The target was a LuxR-family DNA-binding response regulator from Bacillota, possibly just one domain of it.

Target sequence: MNVIIVDDDRLVVSSLNTILETDPEIRVVGSGYSGAEALHLCQRLCPDLLLIDIRMDGLSGIEAAKRLMNQNPKAKYCF

Starting antibody Fv, numbered sequentially along each chain: VH: EVQLQQSGPVLVKPGASVKISCKASGYTFTTYQMHWVRQSNGKSLEWIGRINPNDGFASYKHNFKDKASLTVDKSSSTAYMELHSLTSEDSAVYYCARNAFIYWGQGTTLTVSS VL: QAVVTQESALTTSPGETVTLTCRSSTGAGGELYLANWVQEKPDHLFTGLIAGTSKRVPGVPARFSGSLIGDKAALTITGAQTEDEAIYFCALIDLLATVFGGGTKLTVL

Structure prediction before any mutation:
Amino acid sequence: MNVIIVDDDRLVVSSLNTILETDPEIRVVGSGYSGAEALHLCQRLCPDLLLIDIRMDGLSGIEAAKRLMNQNPKAKYCF
Amino acid sequence: EVQLQQSGPVLVKPGASVKISCKASGYTFTTYQMHWVRQSNGKSLEWIGRINPNDGFASYKHNFKDKASLTVDKSSSTAYMELHSLTSEDSAVYYCARNAFIYWGQGTTLTVSS
Amino acid sequence: QAVVTQESALTTSPGETVTLTCRSSTGAGGELYLANWVQEKPDHLFTGLIAGTSKRVPGVPARFSGSLIGDKAALTITGAQTEDEAIYFCALIDLLATVFGGGTKLTVL
């Protein structure tokens, strides 16, 4: 299962990555720190799961998810 | 297969800095964080910190924040640890390890002679 | 901050089942935590055995299993072999850091 992690706190991203890496069936294929990066990463990498914080500055996690759903309806989102 | 090849043993004087390398092969370097661990004189392992190769963000155990600096070079698939202001208490074997400590480098012996 | 405790030494015989334990001073109270198990063989040869408390690393013999027992992480060797004589470390993953236990020396007579 390919996962992307997005949160504006780099320590949160690093900590979640460490937790997910303990599952050999999970691959963290990308990390981002803004809603705009989430959109770009999902378009490029086509993950099975996006972990995203909805409170990020700039493009909100909800708005990034809406844009991605219009472009890639198979992607799954977790807020 | 996954291999982590570390630089060779180092002998230095107190107060010096050293840079230890860890060259990764057999996987996509940017997919996994790199951890650094030390073992002093057959004692328990100490976790030093980790680095995300995608953006170079490193985080450290509190007592290593001023001792270690972690970097990566994506083009050579190599992680680095620089150790600063060395004392005899820093003499140990230093390891790089990939995610969940599944894969380990062979270790780099650091000797700080007084 | 957290102290991770393991048995200092255990002795077993070939064919026996042995269980190594790992407990955090802050993990008391039954909350789940993630434990990784690492084997150190002579000449500083480290390999991962178990990740995420219970997930066997690919290529690790099936006699190795990981679990939670109460407030402890456990590594069980079902049918120990002489080549299993080694030092076993647990690593408990905290959100901010990883903490290693002191290691258990397993002797197989």

All structures and outcomes here were predicted by computer, and none has been tested in an experiment.

Under VH N52Q, predicted binding to the target was better. The asparagine in CDR-H2 had only grazed target N17, S31 and Y33. Glutamine lay against S14 and hydrogen-bonded to N17, both on the target helix, while VH Q33 shifted its packing from target S14 to T18. The extra methylene probably let the same amide reach a polar partner that had been just too far away. This variant became the reference.

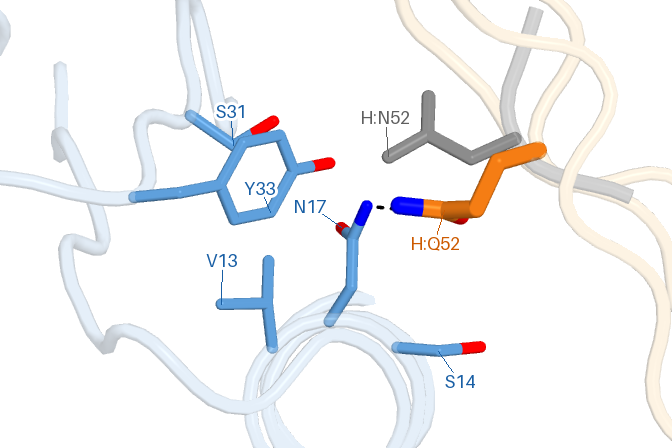
VH N52Q near target S14, N17 and S31, with the old side chain gray, the new one orange and target residues blue. In every panel, a dashed line is a polar contact in that particular model; the text goes by what most predictions agree on, which may be fewer bonds.

The VH F57I/VL L34G variant was predicted to bind far worse. In the reference, VH F57 in CDR-H2 rested on target R10, L11 and S14, and VL L34 in CDR-L1 covered target I19 and T22. The variant could not be placed on the target with any confidence, so there were no new contacts to compare. Trading a flat ring for a smaller branched group and removing a leucine side chain plausibly weakened nonpolar support at both ends of the helix, though either might have done most of the damage.

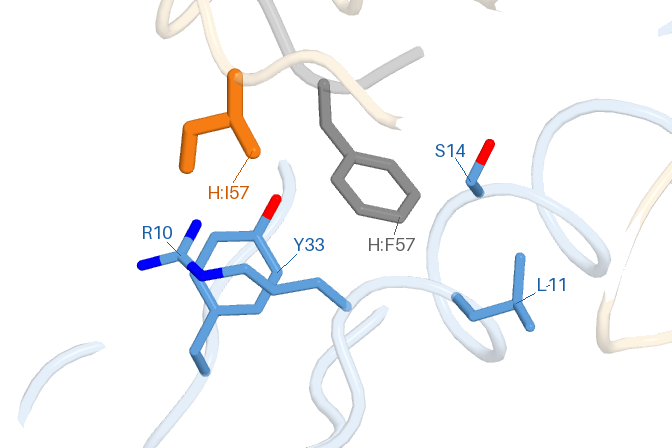
VH F57I with target R10, L11, S14 and Y33.

VH Q52N/I102Y was a predicted regression from the reference. Going back to asparagine gave up the hydrogen bond to target N17 and the packing on S14. In CDR-H3, where VH I102 had made no consistent contact, tyrosine hydrogen-bonded to the backbone of target T22 and leaned on P24. Those additions, and a salt bridge from VH D55 to target R10, apparently did not make up for the shorter amide. The tyrosine was never tried alone, so its own value remained open.

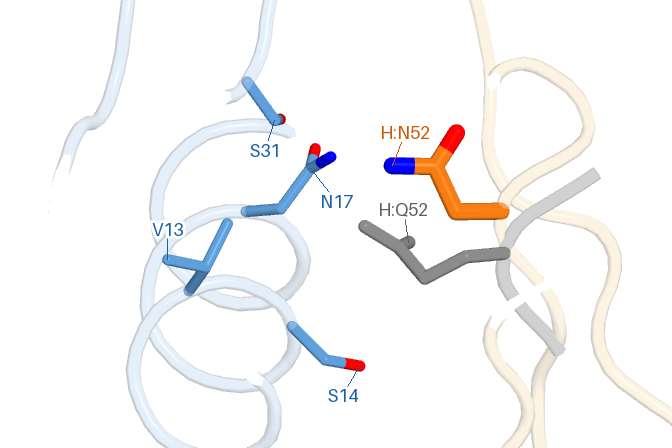
VH Q52N with target V13, S14, N17 and S31.

The modelled interface after VH Y32L/VL I93V was plausibly less stable. VH Y32 in CDR-H1 had been at the fringe of target E21 and R27, and leucine settled against E21. In CDR-L3, valine skimmed target T18, I19 and T22 much as isoleucine had. The VH D55 salt bridge to target R10 appeared again. Both side chains became smaller, but the contacts did not explain the decline.

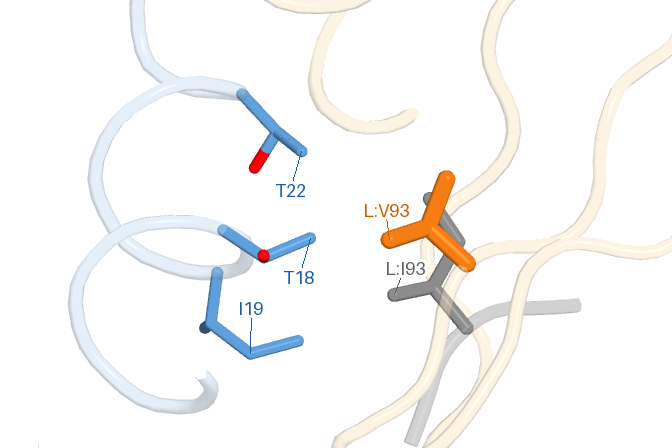
VL I93V with target T18, I19 and T22.

The predicted binding call for VH H35E/VL I93Y was a loss. VH H35 in CDR-H1 had lightly touched target T18, and glutamate made no lasting contact. The tyrosine filled more space than VL I93 and pressed against target T18 and T22. VL G52 gained a backbone hydrogen bond to target T22, and VH D55 again paired with R10. However, VH R50 lost its hydrogen bonds to target S14 and S15, and VH Q33 its packing on T18. Either the new charge or the bulky ring may have disturbed this central polar network.

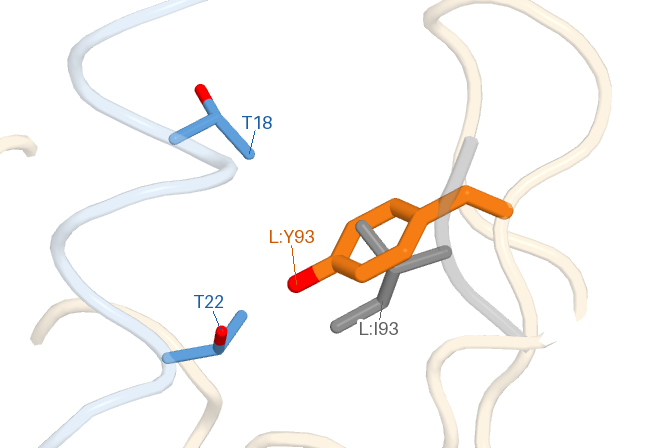
VL I93Y with target T18 and T22, the old binder superimposed on the new pose.

With VH N54H/N99G, binding was predicted to improve. VH N54 in CDR-H2 had only brushed target S31 and Y33, whereas histidine hydrogen-bonded to Y33. Glycine in CDR-H3 gave up the asparagine's hydrogen bond to the backbone of target E21. Elsewhere, VH Q52 also bonded to target Y33, and VL G52 made a backbone hydrogen bond with T22. The larger polar ring may have improved reach, and the glycine may have let the helix settle closer, but their effects could not be separated. Both were carried into the new reference.

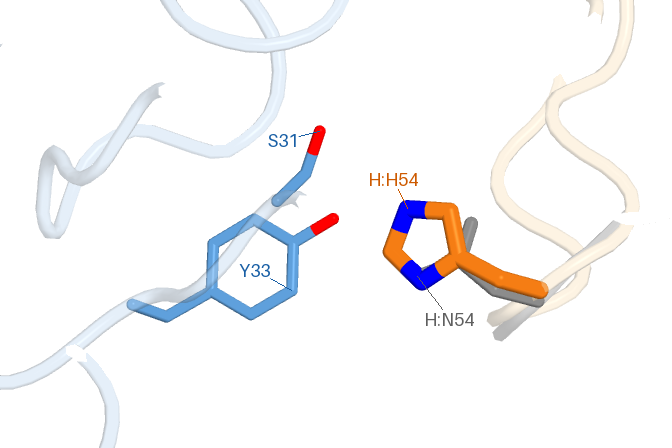
VH N54H with target S31 and Y33.

The VH Y32R variant probably bound about as well as the reference, according to the prediction. Where tyrosine had hardly reached target E21 and R27, arginine donated hydrogen bonds to the backbone of P24 and I26, a natural job for a guanidinium group. VH T31, Q52 and H54 gained packing against target R27, N17 and G30, respectively. In exchange, VH Q52, H54 and D55 lost interactions with target Y33. The gains and losses seemed to cancel, and the reference stayed unchanged.

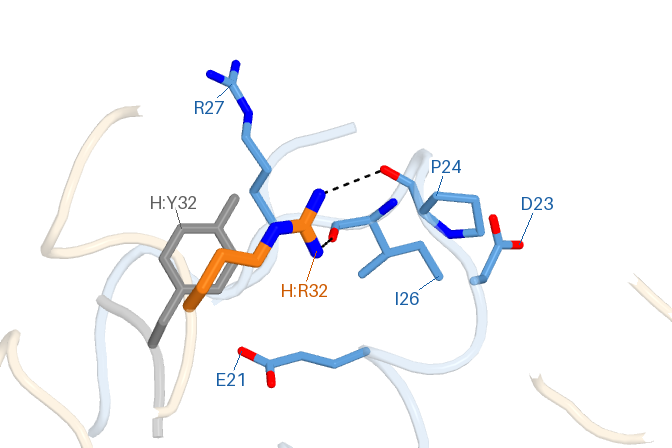
VH Y32R with target E21, D23, P24, I26 and R27.

VH Q33L/VL R56K came out as a predicted step down from the reference. VH Q33 in CDR-H1 had hydrogen-bonded to the side chain and backbone of target S14 and to T18. Leucine kept the packing against target N17, T18 and E21, along with the main-chain bond to E21, but had no polar tip to serve the hydroxyls. VL position 56 in CDR-L2 stayed at the edge of target P24 with either residue. The missing amide was therefore the likelier cause, suggesting that filling this space was not enough.

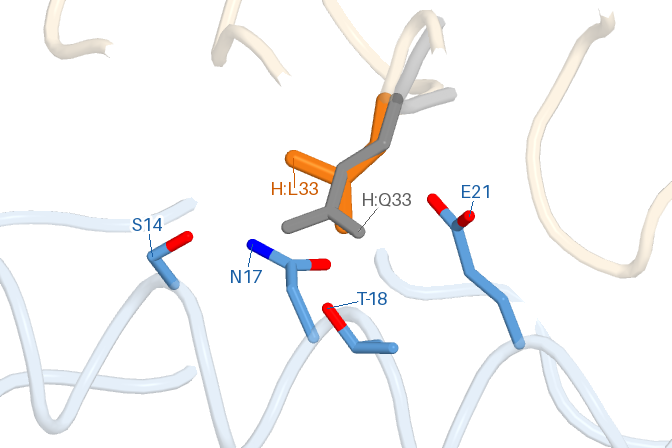
VH Q33L with target S14, N17, T18 and E21.

After VH Q33K/VL I93V, the modelled interface was plausibly much less stable. No reliable pose emerged to compare with the glutamine's hydrogen bonds or the isoleucine's light contact with the helix. VL I93V had already appeared in a variant that retained a pose, which pointed toward the lysine without proving it. Glutamine can both donate and accept hydrogen bonds, whereas lysine only donates and would have brought a positive charge close to VH R50.

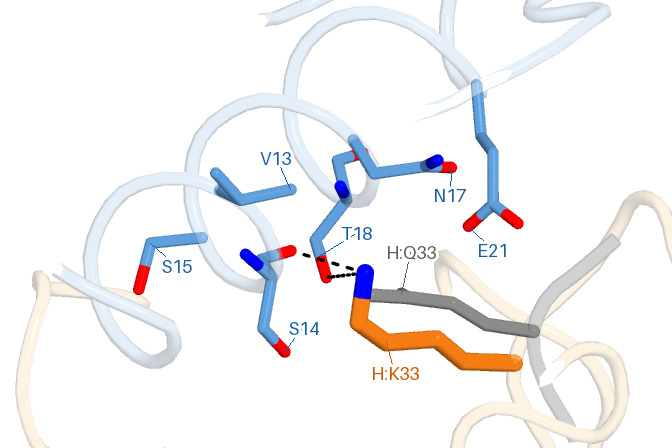
VH Q33K with target S14, N17, T18 and E21 and their neighbors.

For VL D94S, the predicted binding call was no change. The aspartate in CDR-L3 had no regular partner on the target, and serine came only marginally into contact with target I19. VH Q52 lost its hydrogen bond to target Y33 without an evident cost. The charge at VL position 94 seemed to matter little, and the replacement was not kept.

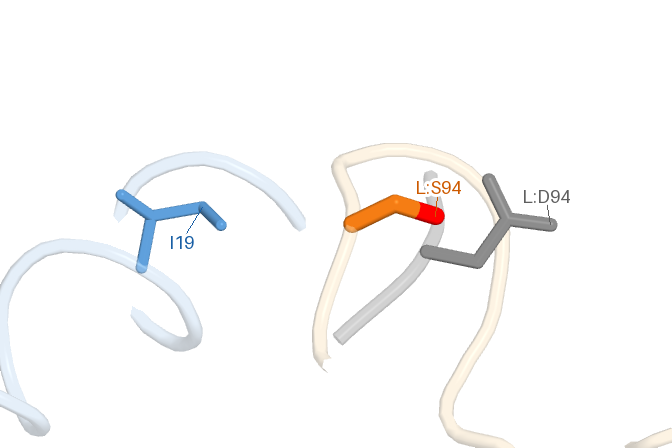
VL D94S beside target I19.

Under VH Y32R/VL T98I, the computed binding was better. Arginine again reached the backbone of target P24 and I26, with much the same gains at R27 and G30 and losses at Y33. In CDR-L3, VL T98 had made no steady contact, but isoleucine sat against target T18, and VH Q33 added a hydrogen bond to that residue's backbone. Because VH Y32R alone had been neutral on the same reference, the isoleucine appeared to make the difference, either by itself or in cooperation with the arginine. A larger nonpolar side chain would suit the methyl-bearing side of a threonine. This pair joined the reference.

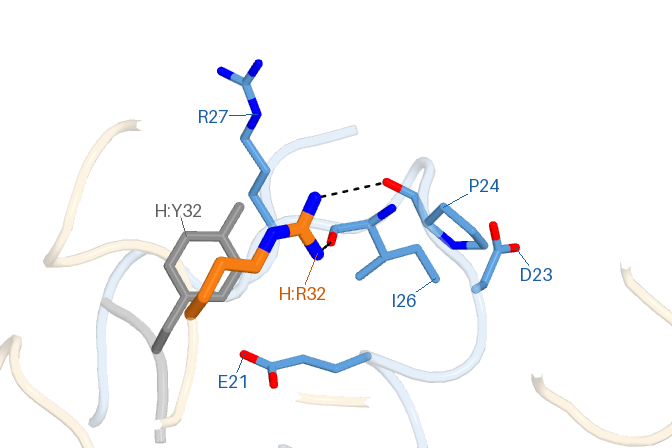
VH Y32R with target E21, D23, P24, I26 and R27.

The VL T53N/A97Q variant was expected to bind about as well as the reference. Neither position, in CDR-L2 and CDR-L3 respectively, engaged the target before or after, although VL I93 gained some packing against target T18. The new amides apparently had no partners within reach, and they were not carried forward.

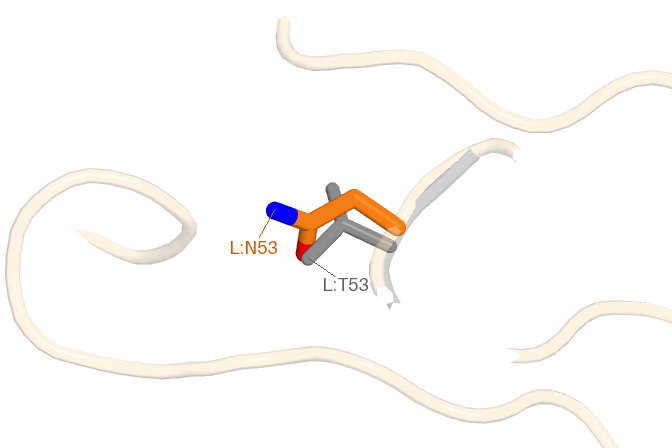
VL T53N, with no target residue close enough to be drawn.

VL L32N/L96D brought no predicted change from the reference. These leucines in CDR-L1 and CDR-L3 made no sustained contact with the target, and neither did their replacements. Even a switch from nonpolar to polar or charged was tolerated, presumably because both positions lay outside the binding surface. The reference was retained.

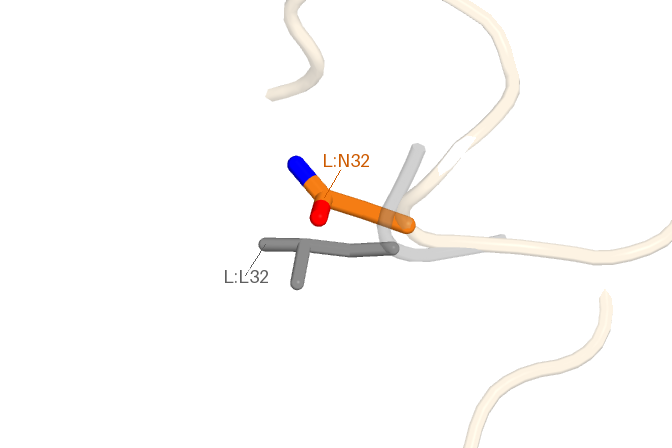
VL L32N, with no target residue near enough to show.

The computed interface after VH R32Y/VL L95T was plausibly less stable. Tyrosine exchanged the arginine's backbone hydrogen bonds for packing and a hydrogen bond with target R27, and VH H54 lost interactions with target G30 and S31. In CDR-L3, VL L95 had lain across target S15, L16 and I19. Threonine kept the main-chain hydrogen bond to S15 but none of that packing. Since tyrosine and arginine had earlier performed alike at VH position 32, the lost leucine contact was the stronger suspect, though it was not tested alone.

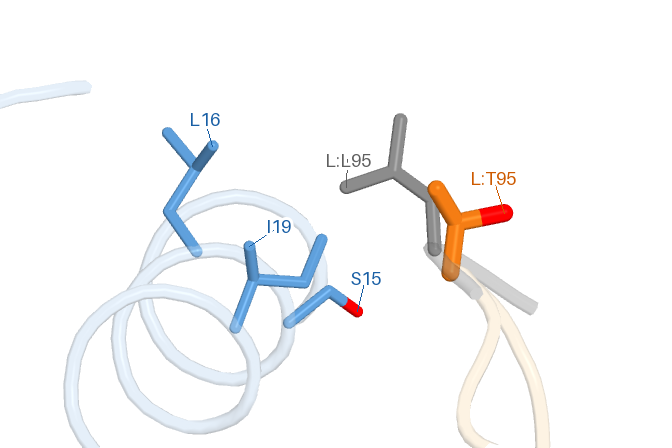
VL L95T with target S15, L16 and I19.

The binding prediction for VL G52S/K55S was a loss. In CDR-L2, serine made fuller contact with target T22 than VL G52 had, but the neighboring framework residue VL A51 lost its own contact there. VL K55 had lain against target D23 and formed a salt bridge with it, and the short, neutral serine did neither. Losing that charge pair was a likely cost, and crowding at target T22 may have added to it.

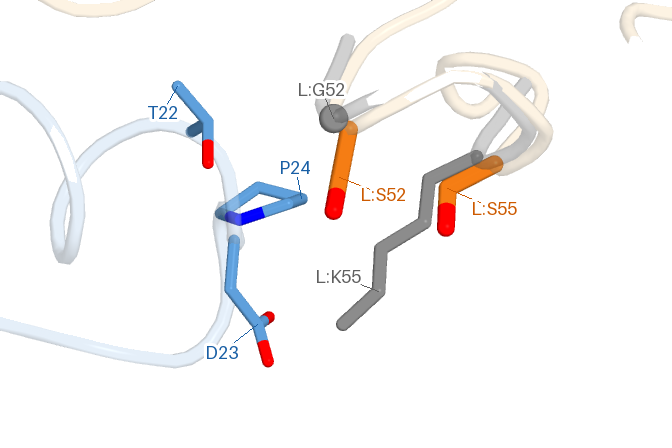
VL G52S/K55S with target T22, D23 and P24.

The best design overall carried VH Y32R/N52Q/N54H/N99G and VL T98I. It was predicted to bind far better than the starting Fv, with moderate confidence in the modelled interface.

Final sequences: VH: EVQLQQSGPVLVKPGASVKISCKASGYTFTTRQMHWVRQSNGKSLEWIGRIQPHDGFASYKHNFKDKASLTVDKSSSTAYMELHSLTSEDSAVYYCARGAFIYWGQGTTLTVSS VL: QAVVTQESALTTSPGETVTLTCRSSTGAGGELYLANWVQEKPDHLFTGLIAGTSKRVPGVPARFSGSLIGDKAALTITGAQTEDEAIYFCALIDLLAIVFGGGTKLTVL

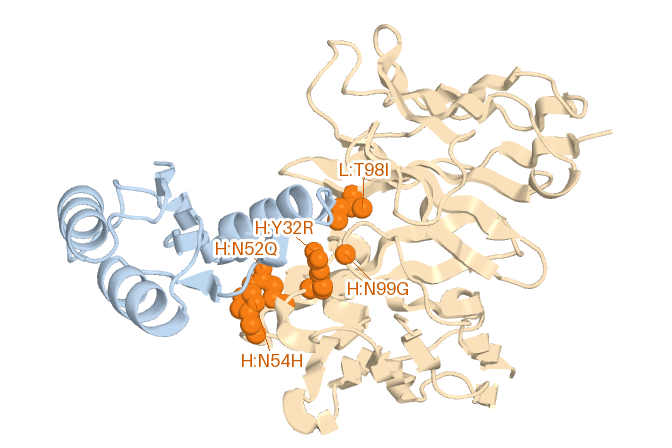
The whole final complex, with the target pale blue, the binder pale orange and side chains that differ from the start shown as orange spheres.

The predictions favored a binder that met the polar middle of the target helix with hydrogen bonds. VH Q33 and R50 together served target S14, S15 and T18, and VH position 52 did better with glutamine, long enough to reach N17, than with asparagine. Nonpolar side chains surrounded that center: VH F57 on target R10 and L11, VL L95 on L16 and I19, VL I98 on T18, and VL L34 and A51 on T22. At the edges, VL K55 supplied a positive charge for target D23, and VH H54 offered a polar ring to S31. VH R32 bonded to the target backbone at P24 and I26, although it brought no predicted gain alone.

The changes to avoid, mostly inferred from paired replacements, were leucine or lysine at VH 33, smaller side chains at VH 57, VL 34 or VL 95, loss of the charge at VL 55, and added charge or bulk beside target T18 that unsettled VH R50. Replacements at VL 32, 53, 94, 96 and 97 made little predicted difference. Extra contacts at the margins did not rescue variants that gave up the central hydrogen bonds or the packing around them.